Engineer: The target is a BolA-like protein from Gammaproteobacteria, and the site spans a helical face and a neighbouring strand.

Target sequence: MTSDDVKNLLIPAFADATIEVAGEGAKFDISMVSEAFAGKRAVARQQMVYAVLNEQIASGDIHAVTMTLKTPDELG

Starting minibinder, 73 residues: GSEEEEEEFKEEIREFVEFLAQMPGFSKDTIQMYVEHLLRNDDELKNYEVEIEEKEEGSSEYDIKVRKKKKSQ

Folding the sequences together gives this model.
Amino acid sequence: MTSDDVKNLLIPAFADATIEVAGEGAKFDISMVSEAFAGKRAVARQQMVYAVLNEQIASGDIHAVTMTLKTPDELG
Amino acid sequence: GSEEEEEEFKEEIREFVEFLAQMPGFSKDTIQMYVEHLLRNDDELKNYEVEIEEKEEGSSEYDIKVRKKKKSQ
């Protein structure tokens, strides 16, 4: 599974988001900017993304992800 | 106020550990790594430390200790 595959899974769920995915093997670093995260604490944001990737994590196609999840307002 | 905020942050961290513990294939070490990454990269949560221990050897249930780091100044 590639970083492009991970990004393509996230795009439909976060249509307004800026999504960058880096990584190799089954380990990925996800960076997202979306208004969908507004009003949510850091853990709640993580859970939103994990919910989209749940099947891939369960299958082992994704073993490890790290996430930086922000709103546009948080960028400045 | 600030004690309520600390309890909210600690509960949030505990909830995340428990959430990750439900993920298939996640070891204690993997969970620790993800939680430490979250803490390190969040302006509020970076003030906290987490210690995770299995309740039983090989169990997916954990005892979770969260504490605020002391600041020297």
């Amino acid at each position: 599974m590639t970083s492009d595959d991970v990004k393509n899974l996230l795009i439909p769920a976060f249509a307004d988001a800026t999504i960058e995915v880096a990584g190799e093997g089954a380990k990925f670093d996800i960076s997202m900017v979306s208004e969908a995260f507004a009003g949510k604490r850091a853990v709640a944001r993580q859970q939103m993304v994990y919910a989209v990737l749940n099947e891939q994590i369960a299958s082992g196609d994704i073993h490890a992800v790290t996430m930086t999840l922000k709103t546009p307002d948080e960028l400045g | 106020g600030s004690e309520e905020e600390e309890e909210e942050f600690k509960e949030e961290i505990r909830e995340f550990v428990e959430f990750l513990a439900q993920m298939p294939g996640f070891s204690k070490d993997t969970i620790q790594m993800y939680v430490e990454h979250l803490l390190r990269n969040d302006d509020e949560l970076k003030n906290y430390e987490v210690e995770i221990e299995e309740k039983e050897e090989g169990s997916s249930e954990y005892d979770i200790k969260v504490r605020k780091k002391k600041k020297s100044q």

Analyst: All structures and effects on binding here are computed, not measured. The binder's first helix lies against target Arg41 to Tyr50, the following loop reaches Ile57 and Ala58, and its second helix meets target His63 to Thr66.

Engineer: What do the binder replacements E12R and Y34L do?

Analyst: They are predicted to impair binding. Glu12 hydrogen-bonds to the target backbone at Ala42 and Val43, and Tyr34 at His63 and Val65. The mutant cannot be placed reliably, but arginine may repel target Arg41, and leucine lacks tyrosine's hydroxyl.

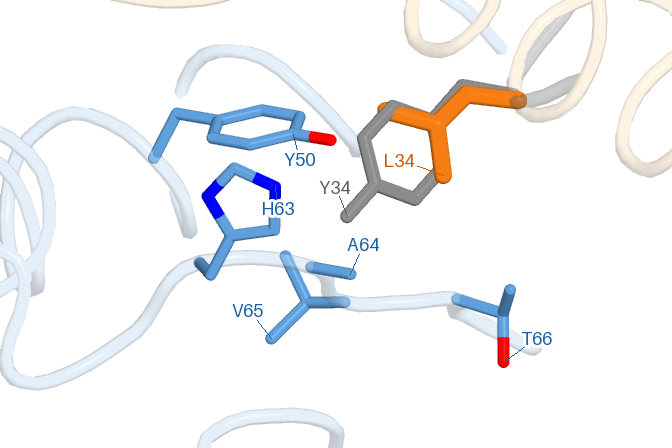
Y34L overlaid on the earlier pose near target His63 to Thr66, with the old side chain gray, the new orange and target residues blue. Dashes in these pictures mark polar contacts in a single prediction; only those that persist from model to model count as bonds in the text.

Engineer: And Y34F with H37A, in the second helix?

Analyst: Predicted binding holds steady, so the start remains the running best. Phe34 gives up the backbone hydrogen bonds but rests against target Tyr50 and Ala64, while Ala37 loses target Thr66. The new packing may offset those losses.

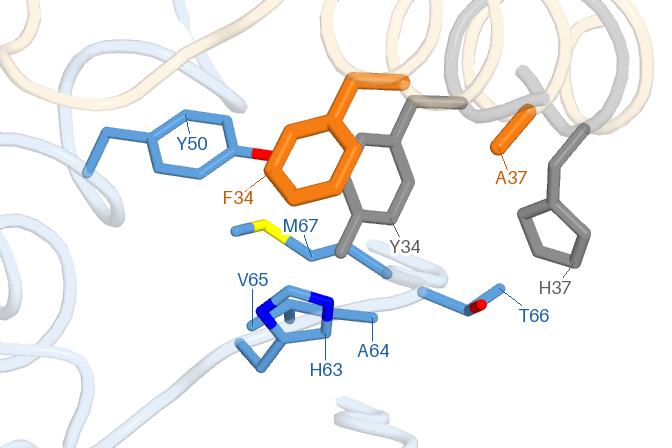
Y34F and H37A near target Tyr50, Ala64 and Thr66.

Engineer: What about F16E and Y34R?

Analyst: That pair is predicted to impair binding, and its position on the target is uncertain. Phe16 ordinarily covers target Val43, Gln46 and Tyr50, and Tyr34 covers Ala64 and Val65. Burying charges there is probably costly.

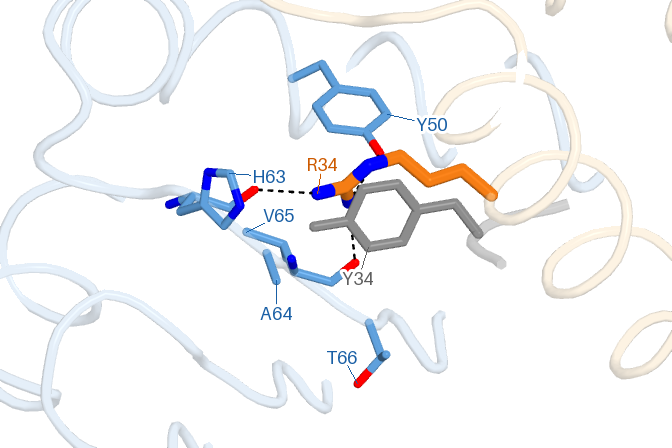
Y34R near target Tyr50, Ala64 and Val65.

Engineer: E12W, F16Y and F19T, along the first helix?

Analyst: Together they are expected to impair binding. No dependable arrangement emerges, though tryptophan removes Glu12's hydrogen-bond acceptors, and threonine removes the ring lying against target Gln47 and Tyr50. Tyr16's share is unclear.

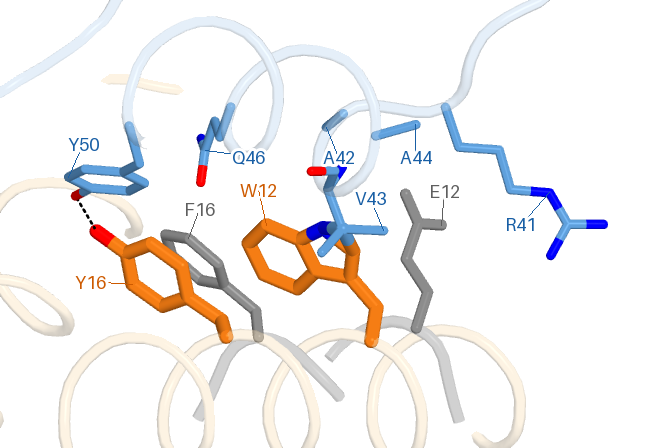
E12W and F16Y near target Arg41, Val43 and Tyr50.

Engineer: How do F19H and P24V fare?

Analyst: They impair predicted binding and leave the placement unresolved. Histidine may be a poorer partner than phenylalanine for target Gln47 and Tyr50, and losing proline could loosen the binder loop beside target Ala58.

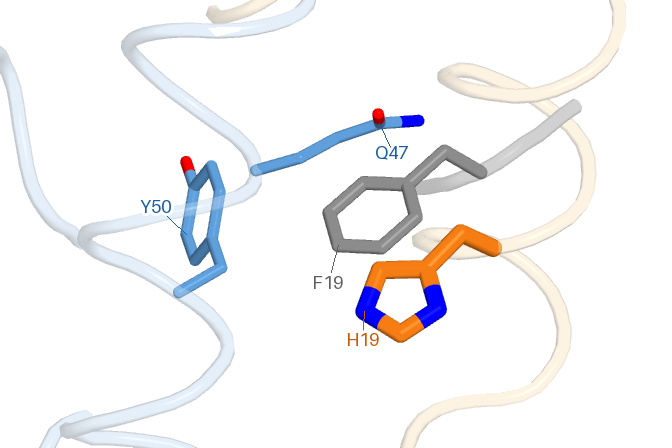
F19H beside target Gln47 and Tyr50.

Engineer: F26N in that loop, with T30S?

Analyst: This mutant is predicted to improve binding and becomes the running best. Asn26 trades Phe26's packing against target Ile57 for a glancing contact with His63, and position 30 has no lasting contact before or after. Binder His37 gains a hydrogen bond to target Met67's backbone, so the benefit may be indirect.

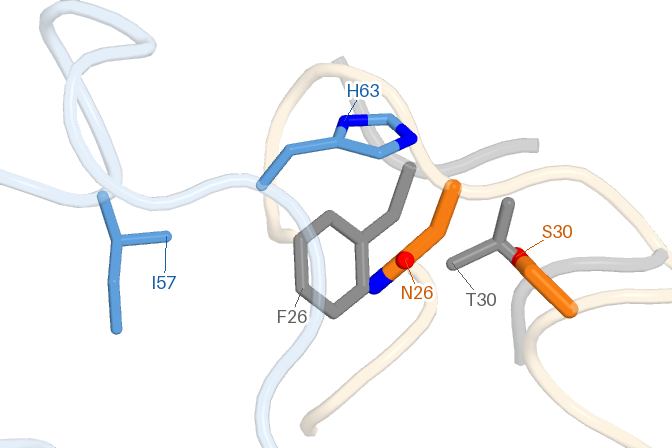
F26N and T30S near target Ile57 and His63.

Engineer: What if F19Y, Y34S and K65T are added?

Analyst: Predicted binding improves, and all three carry forward. Tyr34 by now only packs against target Ala64, whereas Ser34 hydrogen-bonds to target Tyr50 and the Val65 backbone. The smaller side chain may let the helix settle closer, since binder Met33 and His37 gain packing along the target strand. Tyr19 keeps Phe19's contacts, and binder position 65 stays off the interface.

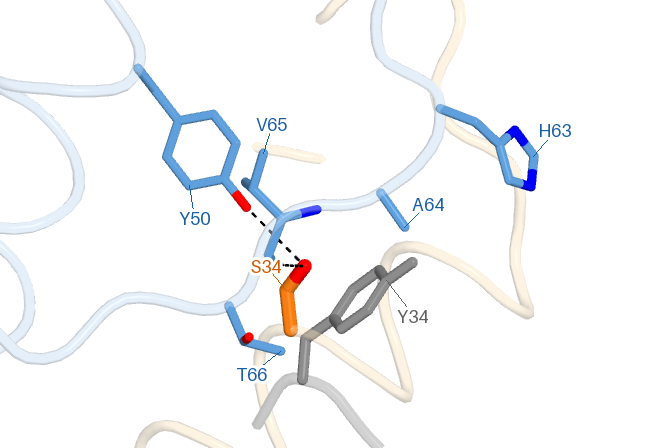
Y34S near target Tyr50, Ala64 and Val65.

Engineer: And N26F with L38Y?

Analyst: They are predicted to impair binding. Phe26 packs against target Tyr50 and Ile57. Where Leu38 meets target Gln46, Tyr38 also reaches Ala42 and Val43, hydrogen-bonding to the latter's backbone. These added contacts do not explain the decline.

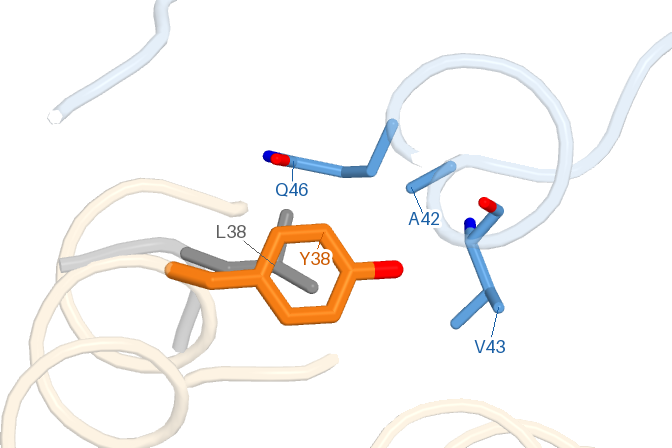
L38Y beside target Ala42, Val43 and Gln46.

Engineer: What about Y19H, M23E and P24N?

Analyst: Impaired binding is the prediction. His19 loses target Gln47 and Tyr50, Glu23 keeps Ile57 but loses Tyr50 and Asn54, and Asn24 lacks proline's backbone hydrogen bond with target Ala58. Stripping hydrophobic cover from Tyr50 is a plausible cause.

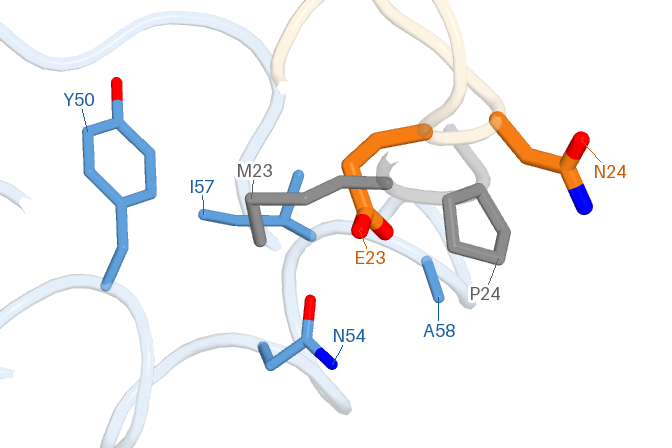
M23E and P24N near target Tyr50, Asn54, Ile57 and Ala58.

Engineer: E5K and P24L?

Analyst: Modelled binding is essentially unchanged, and neither is kept. Position 5, in the first helix, makes no persistent contact either way. Leu24 leaves target Ala58 and merely grazes Ile57 and His63, while binder Ser34 loses its bond to target Tyr50. Those contacts seem dispensable here.

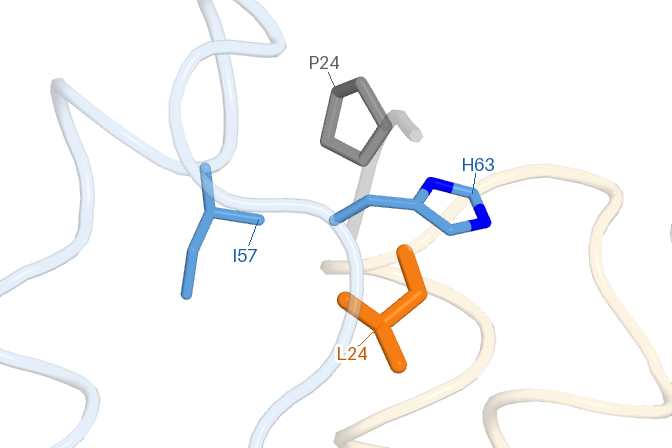
P24L near target Ile57 and His63, with the old binder overlaid on the new pose.

Engineer: How about F16L with N26F?

Analyst: They are predicted to preserve binding, so the running best stands. Leu16 retains target Val43 and Gln46 but loses Tyr50, which Phe26 now covers along with Ile57 and His63. N26F being tolerated here casts suspicion on its earlier partner, L38Y, without isolating it.

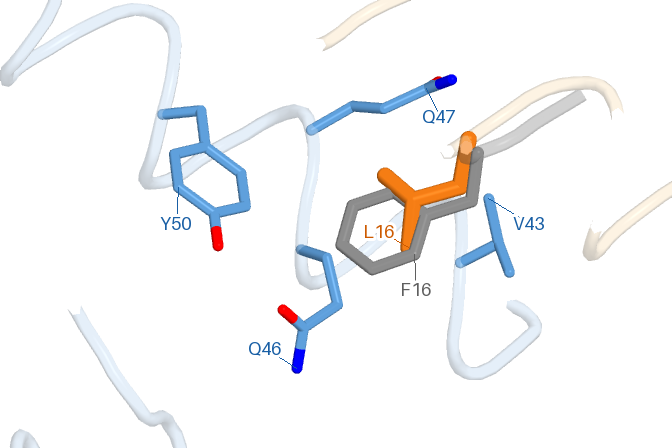
F16L near target Val43, Gln46 and Tyr50.

Engineer: E12I and Y19Q?

Analyst: These are predicted to impair binding severely. Ile12 still lies against target Arg41 and Val43 but cannot make glutamate's bonds to the Ala42 and Val43 backbone. Those residues begin a helix, where exposed amides generally suit a carboxylate. Gln19 hydrogen-bonds to target Gln47 but leaves Tyr50, so both replacements may contribute.

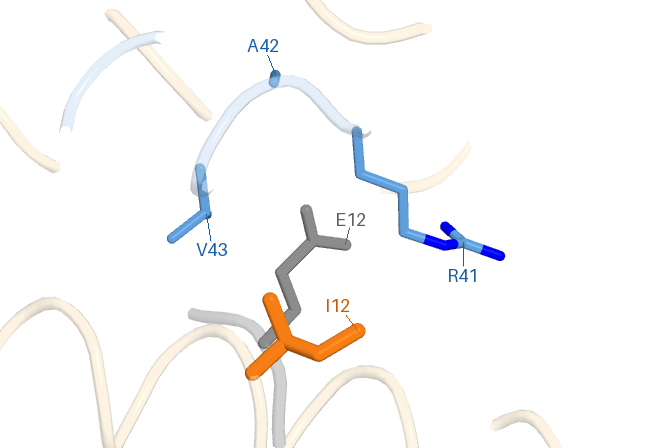
E12I beside target Arg41, Ala42 and Val43.

Engineer: What do P24W, H37T and D42W do?

Analyst: They impair modelled binding. Trp24 moves from target Ala58 to Ile57, Ile62 and His63, and Trp42, in a later loop, packs against target Ala42 and Arg45. Thr37 keeps target Thr66 but loses Met67. The binder shifts and Ser34 loses its bond to target Val65, suggesting a poorer fit along the strand.

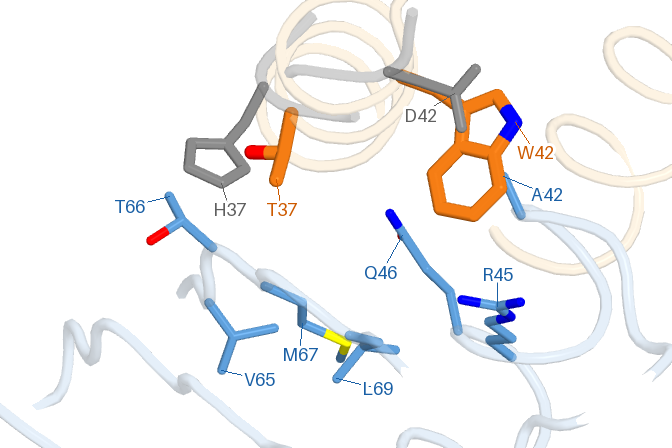
H37T and D42W near target Ala42, Arg45, Thr66 and Met67.

Engineer: F16Q with S34Q?

Analyst: The combination is predicted to impair binding. Gln16 exchanges packing against target Tyr50 for hydrogen bonds to Gln46 and Gln47. Gln34 still bonds to target Tyr50 but loses the Val65 backbone, and binder Met33 leaves target Ala64 and Thr66. Glutamine may fit that spot less well than serine.

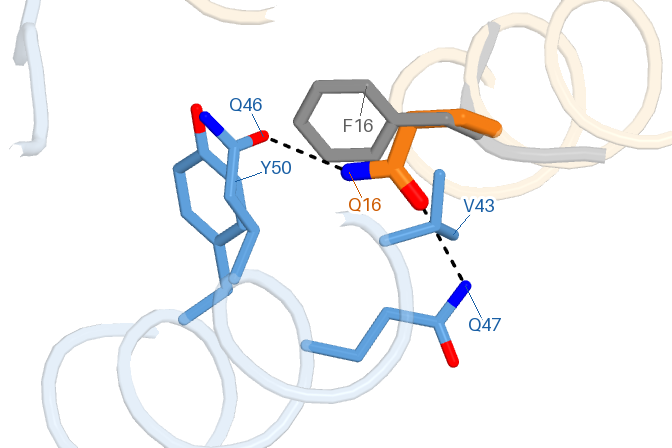
F16Q near target Val43, Gln46, Gln47 and Tyr50.

Engineer: F16Q with S72G?

Analyst: This pair is predicted to improve binding greatly and joins the running best. In place of phenylalanine's packing alone, Gln16 hydrogen-bonds to target Gln46, Gln47 and the Val43 backbone. Binder Ser30 gains a bond to target His63's backbone, and Ser34 one to Gln46. Position 72 stays clear of the target, so Gln16 is the likelier contributor, and S34Q probably hurt the previous mutant.

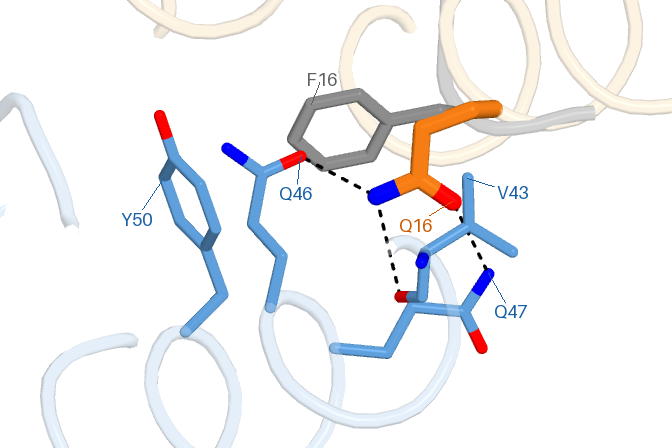
F16Q near target Val43, Gln46, Gln47 and Tyr50.

Engineer: What about E12D and S27R?

Analyst: Predicted binding is sharply impaired. Asp12 keeps the salt bridge to target Arg41 but no longer packs against it, and Arg27, in the loop, just brushes target His63. Binder Glu44 loses its own bridge to Arg41, and Gln16 its bond to Val43. The shorter acid may disturb this network, though Arg27 could share responsibility.

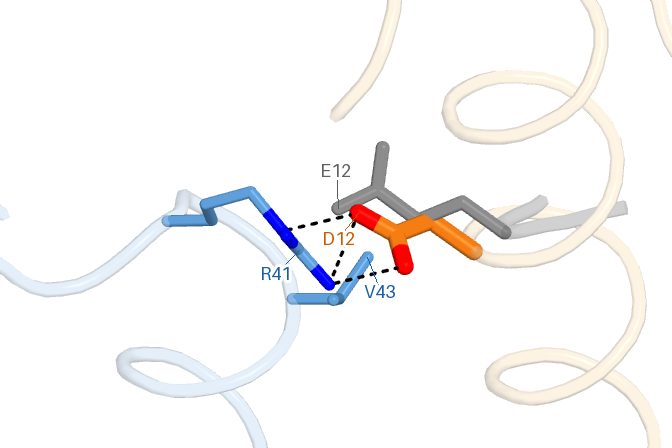
E12D beside target Arg41 and Val43.

Engineer: And S30D with L38I?

Analyst: They are expected to impair binding substantially. Asp30 bonds to target His63 but loses serine's hold on its backbone and on Ala64. Ile38 keeps target Gln46 but loses Ala42 and Val43, perhaps because it branches closer to the helix. Binder Gln16 also loses its bond to Val43.

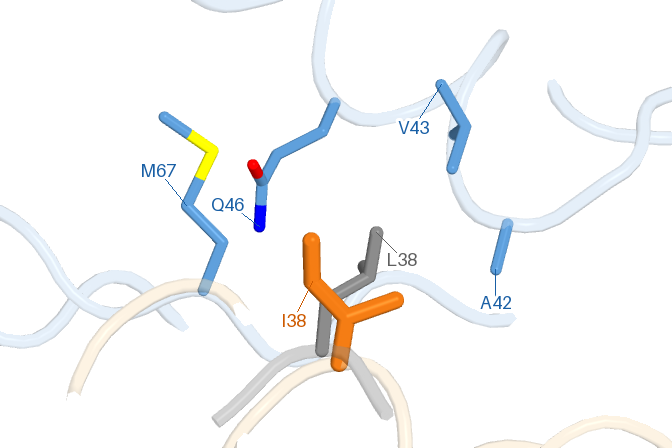
L38I near target Ala42, Val43 and Gln46.

Engineer: Which design is best overall?

Analyst: The one carrying F16Q, F19Y, F26N, T30S, Y34S, K65T and S72G. It is predicted to bind far better than the start, with a confidently modelled interface.

Its sequence: GSEEEEEEFKEEIREQVEYLAQMPGNSKDSIQMSVEHLLRNDDELKNYEVEIEEKEEGSSEYDITVRKKKKGQ

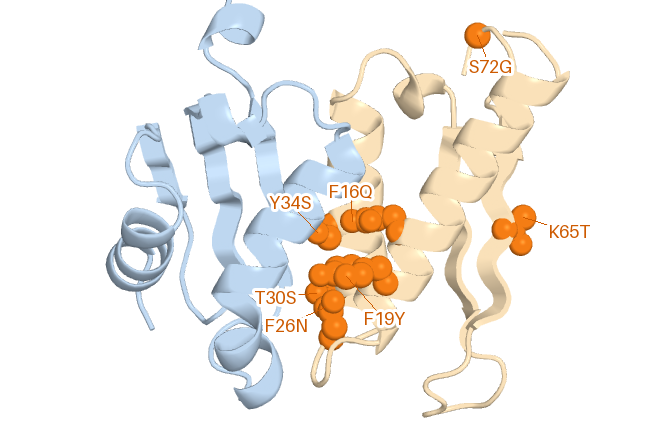
The whole final complex, target pale blue and binder pale orange, with side chains that differ from the start as orange spheres.

Engineer: What does this target want from a binder?

Analyst: Around target Arg41 to Gln47, the predictions favor glutamate at binder position 12, hydrogen-bonding glutamine at 16, tyrosine or phenylalanine at 19, and leucine at 38. Binder Leu20 and Met23 give target Tyr50 hydrophobic cover. Along target His63 to Thr68, they favor small serines at 30 and 34, plus His37, all bonding to backbone, with Met33 packing alongside.

Since the replacements come in groups, individual preferences are inferences. The predictions argue against replacing Glu12, putting charges at 16, 23, 30 or 34, or reshaping Leu38, and extra contacts from bulky side chains do not by themselves improve predicted binding.